# Reading the interface of a minibinder for a bacterial BD-FAE-like protein

The target is a bacterial BD-FAE-like domain-containing protein, or possibly one domain of it: MSLDQSELDRWYDARGSVSPDVFERVIRQYDEMSAAATRSRPSRRDVAYDPDSPNRLDIFGAGADARPAFIFLHGGYWRANSKENSAFMAKAMAEHGIVTVVPDYTLIPGATLEEIVRQCRQAVAWCYRHGAAYGVDPKRITVGGSSAGGHLAAATVTGDWRAAFDLPSDVVKGAFPVSGLFDLAPVSQCFANEWLKLDDRSARALSPIREIHATTCPLVVAYADSEAAGFKKQSLDFYEAWLKAGNSARLLEAPQRNHFDVILDLADARSELFGAVREVIDGSANA

The starting design is a 65-residue minibinder: MEKMEKIRTYLKEMIEGKDPNKKKIKFNKIEYIAEEDRPDFSEEEDEELQRLLEEANKFYEEHLL

The site has two parts. One is a stretch of strand and loop running from target D46 to R56, which offers exposed backbone, the rings of P51 and P54, and charged side chains such as D52 and R56. The other is a target helix carrying the aromatic residues W126, H130 and Y134. The starting binder lays its second helix across both, with K24 through Y32 mainly along the loop, and E35 and E36 by the aromatic helix.

Every structure and outcome described here comes from a model's prediction, and none from an experiment. Each variant is compared with the parent sequence, meaning the best design up to that point. Substitutions always refer to the binder.

## 1. What does N21S do on the second helix?

N21S is expected to hurt. In the parent sequence, N21 only grazes target P54, and with serine the model no longer places the binder with confidence. So faint a contact does not explain the result, and the starting design stays as the parent sequence.

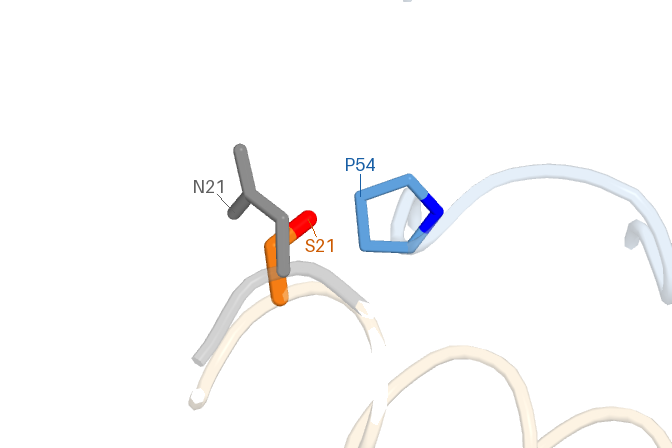
N21S beside target P54, with the old side chain in gray, the new one in orange and the target's residues in blue. Each close-up shows one of several predicted models, with close polar atoms joined by dashes; the text goes by what most predictions agree on, which may be fewer bonds.

## 2. How does E35R fare beside the aromatic helix?

This substitution is computed to be unfavorable. E35 rests against target H130 and forms a hydrogen bond with Y134. Arginine reverses the charge, lengthens the side chain and replaces a hydrogen-bond acceptor with a group that donates. Any of these could disturb the fit, but the variant has no reliable pose to show which matters. It is set aside.

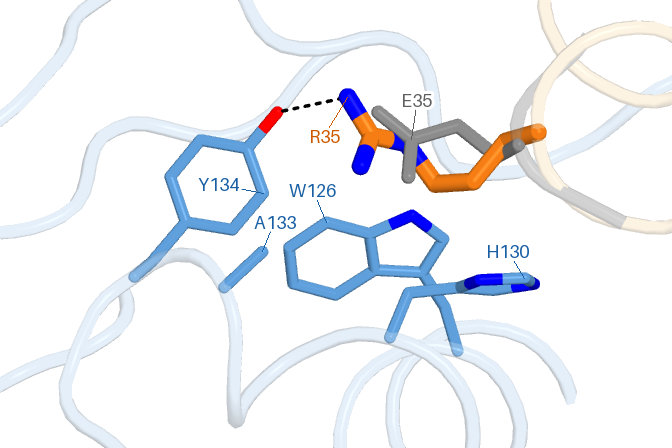
E35R with target W126, H130, A133 and Y134.

## 3. What happens with K29R at the target loop?

The swap to arginine is expected to hurt. K29 donates a hydrogen bond to the backbone of target P51, leans on that proline and makes a salt bridge with D52. Arginine keeps the positive charge, yet the binder's placement becomes uncertain. One reading is that lysine's compact tip can serve both partners in a way that the broad, flat guanidinium group cannot. Lysine stays.

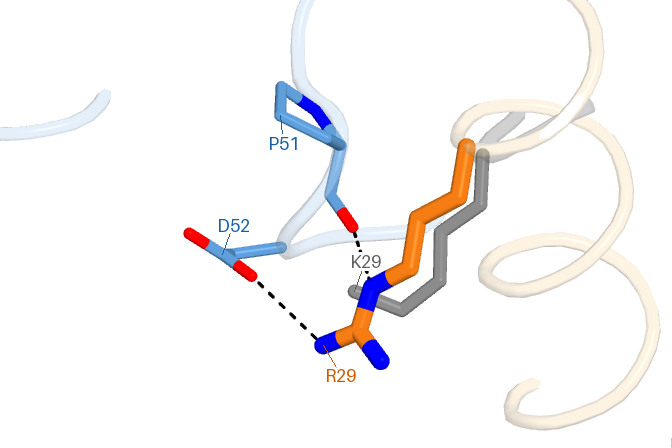
K29R with target P51 and D52.

## 4. What is the effect of E35Q?

E35Q is computed to be strongly favorable. Glutamine gives up the hydrogen bond to target Y134 and instead bonds to the backbone of A48 and to W126. It still lies against H130, to which its own backbone now makes a hydrogen bond. Nearby, binder I25 gains contact with target D52, and binder Y32 with H130.

Glutamine is nearly the same shape as glutamate, but its neutral amide can both donate and accept hydrogen bonds. That probably lets it tie the two parts of the site together without tucking a charge between them. This variant becomes the parent sequence.

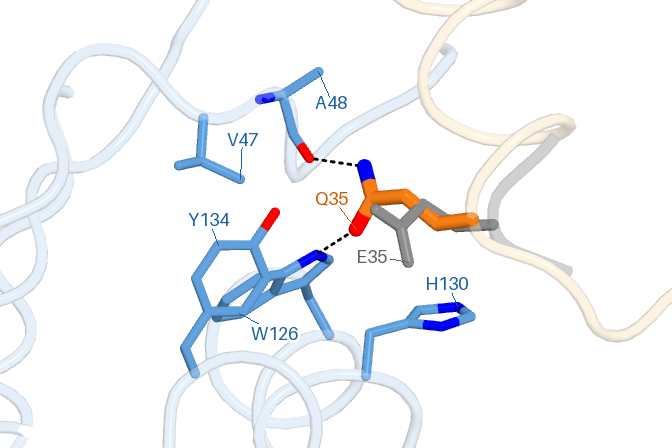
E35Q with target V47, A48, W126, H130 and Y134.

## 5. Where does K29I lead?

Isoleucine here is expected to hurt a great deal, and the model finds no convincing way to dock the variant. A short, branched hydrocarbon can supply neither lysine's hydrogen bond to the target P51 backbone nor its salt bridge with D52. Taken with K29R, this suggests that the position needs both a positive charge and lysine's particular shape. The parent sequence keeps K29.

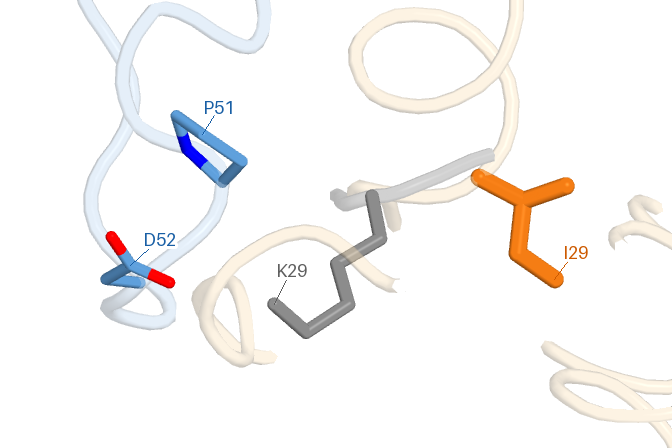
K29I with target P51 and D52, shown with the variant laid onto the earlier design's pose.

## 6. How does K24N affect the design?

The change is computed to be strongly unfavorable. K24 only brushes target P54 in the current parent sequence, whereas asparagine sits against it, and binder E36 picks up a hydrogen bond to H130. However, binder I25 loses target D52, and binder Y32 comes away from W126 and H130.

Closer contact at one end of the helix may shift the rest out of position. Asparagine is also a poorer helix former than lysine, which could add to the cost. K24N is dropped.

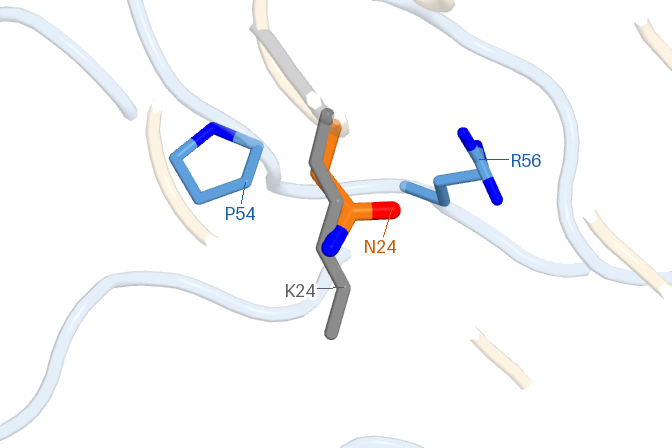
K24N with target P54 and R56.

## 7. What comes of Q35M?

Q35M is expected to hurt considerably. Methionine lies against target W126 and H130, but glutamine's hydrogen bonds to the A48 backbone and W126 are gone, as is the backbone bond to H130. Binder E31 gains contact with A48, while binder N28 loses P54 and Y32 loses W126.

Methionine has a similar reach and usually suits aromatic neighbors. Its showing here implies that filling the space is not enough, and that the amide's hydrogen bonds are what make this position valuable. Q35 remains.

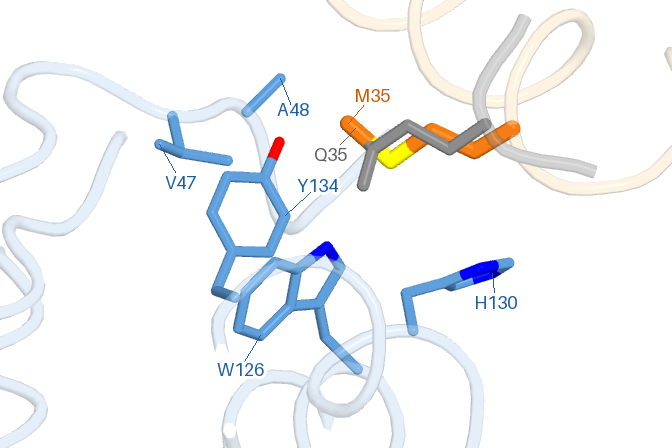
Q35M with target V47, A48, W126, H130 and Y134.

## 8. What does E31M change?

Methionine at position 31 is computed to be unfavorable. E31 forms a salt bridge with target R56, and the substitution trades this for nonpolar contact with A48. Binder N28 also loses its hydrogen bond to R56, although binder Y60 now touches that arginine. The glutamate may hold R56 where N28 can reach it, so that removing the charge undoes a small network. The parent sequence is unchanged.

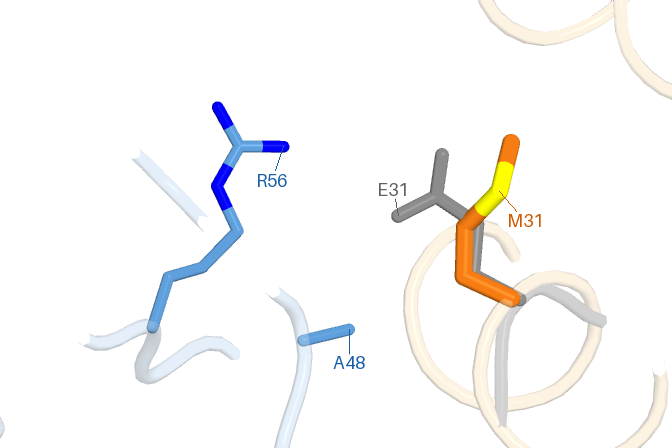
E31M with target A48 and R56.

## 9. How does K24I compare with the parent sequence?

K24I is expected to hurt. Isoleucine settles against target P54 more than lysine does. Binder E31 gains contact with A48, Q35 packs against W126, and E36 forms a hydrogen bond with H130. Against that, binder I25 loses D52, N28 loses P54 and Y32 loses W126.

Both replacements at position 24, one polar and one nonpolar, press closer to P54 while loosening I25 and Y32. Lysine's flexibility may be what lets those residues sit well, and it is retained.

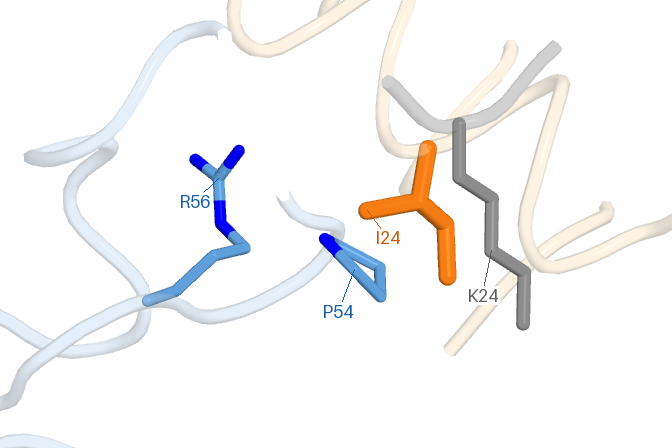
K24I with target P54 and R56.

## 10. What is the result of F27A?

F27A is computed to be favorable. The phenylalanine ring lies against target R56, which alanine scarcely reaches. With the ring gone, binder Y60 on the third helix meets R56, and binder E31 both contacts A48 and forms a hydrogen bond with its backbone. N28 gives up its contact with P54.

Aromatic rings often pair well with arginine, but this one may have crowded its neighbors. Alanine makes room and is also a good helix former. The substitution joins E35Q in the parent sequence.

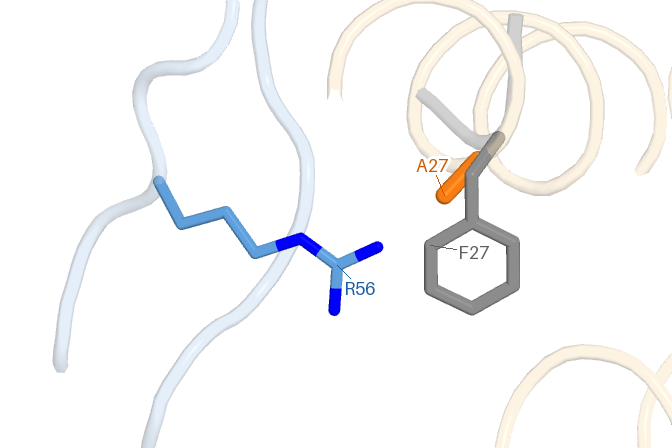
F27A with target R56.

## 11. What do E2S+Y32I+L65K do together?

The combination is expected to help. Y32 touches target Y49, P51 and W126 and forms a hydrogen bond with Q122. Isoleucine gives up W126 and Q122 and nestles along the loop, against A48, Y49, D50 and P51. Binder N28 adds a hydrogen bond to the D50 backbone, perhaps because the smaller neighbor allows a closer approach.

At the binder's C-terminus, L65 has no lasting contact with the target, whereas lysine makes a salt bridge with D46. Position 2, near the other end, has no steady contact as either glutamate or serine. Since the substitutions arrive together, none can be given the credit alone. All three are carried forward.

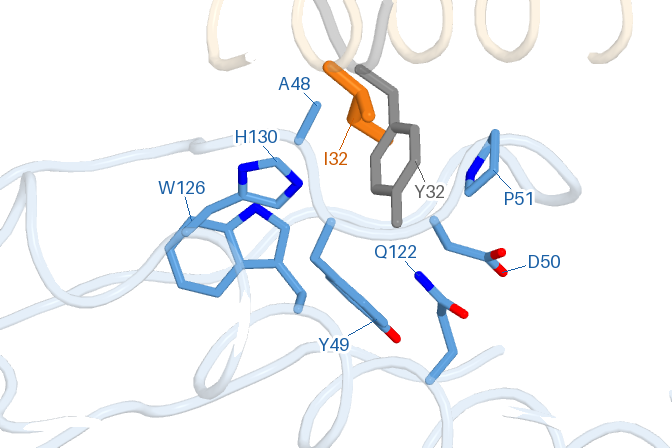
Y32I with target A48, Y49, D50, P51, Q122, W126 and H130.

## 12. What does E36L do just past the second helix?

This variant is computed to be highly unfavorable. E36 sits in a binder loop and makes only glancing contact with target H130, yet with leucine the complex has no dependable pose. The contacts do not account for so large an effect. A charged residue may simply suit this loop better than a greasy one. E36 is kept.

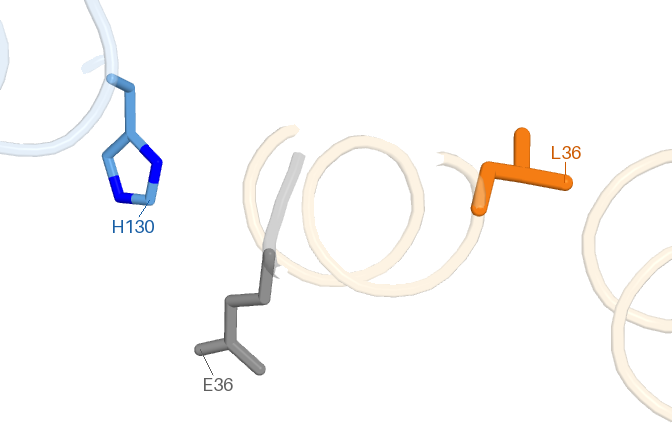
E36L with target H130, shown with the variant laid onto the earlier design's pose.

## 13. How does K24F+I32V+Q35S fare?

Together, these substitutions are expected to hurt badly, and the model cannot settle on a placement for the binder. Phenylalanine puts a rigid ring where K24 meets target P54. Valine offers less surface than I32 to the stretch from A48 to P51, and serine is probably too short to link A48 and W126 as Q35 does.

Earlier variants show that positions 24 and 35 are sensitive, but the blame cannot be divided, and I32V is never tested alone. None of the three is adopted.

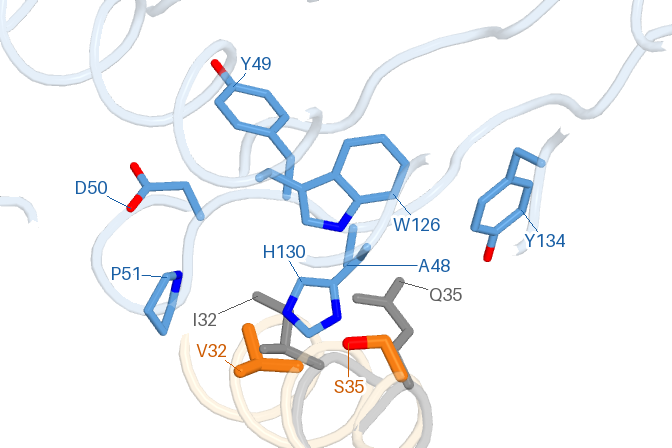
I32V and Q35S with target A48, Y49, D50, P51, W126, H130 and Y134, shown with the variant laid onto the earlier design's pose.

## 14. What difference does N21K make?

N21K is computed to be about neutral. The longer lysine rests on target P54, which asparagine only skims, but the added contact brings no clear predicted benefit. The parent sequence keeps N21.

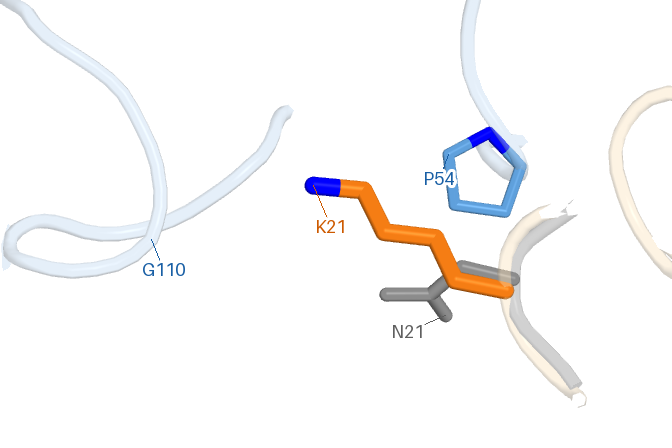
N21K with target P54 and G110.

## The final design and what the target wants

The best design overall comes from variant 11 and carries E2S+F27A+Y32I+E35Q+L65K: MSKMEKIRTYLKEMIEGKDPNKKKIKANKIEIIAQEDRPDFSEEEDEELQRLLEEANKFYEEHLK

It is computed to be far more favorable than the starting design, and its interface is predicted with confidence.

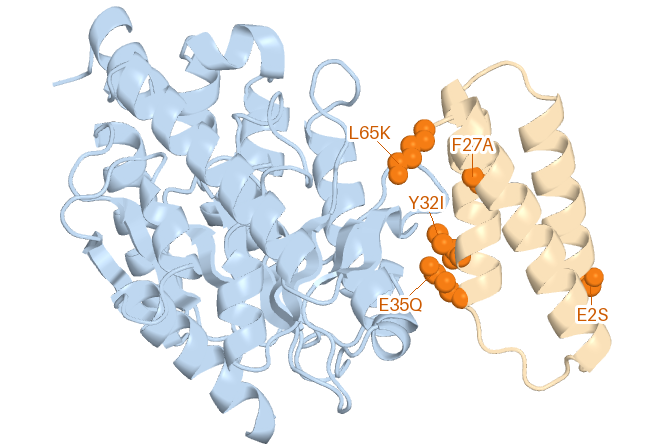
The whole final complex, with the target in pale blue, the binder in pale orange and the side chains that differ from the start as orange spheres.

The predictions favor a binder helix that follows the target loop and meets its exposed backbone with well-placed polar groups. Glutamine at binder position 35 is the clearest preference, linking target A48 to W126 while lying against H130. Lysine at 29 serves P51 and D52, and glutamate at 31 pairs with R56. Binder N28, which is never varied, bonds to R56 and to the backbone of D50, S53 and N55.

Around this polar core, the predictions favor modest bulk. Alanine at binder position 27 leaves target R56 accessible to binder Y60, and binder I25 covers target D52 through P54. Isoleucine at 32 fits along A48 to P51 and lysine at 65 reaches D46, though these are supported only as part of a combined change.

The predictions argue against a charged or purely nonpolar side chain at 35, arginine or isoleucine at 29, methionine at 31 and leucine at 36. They also favor keeping lysine at 24 and avoiding serine at 21. Extra contact with target P54 brings no computed gain, and every variant that trades the polar contacts of K29, E31 or Q35 for a hydrophobic side chain is expected to hurt.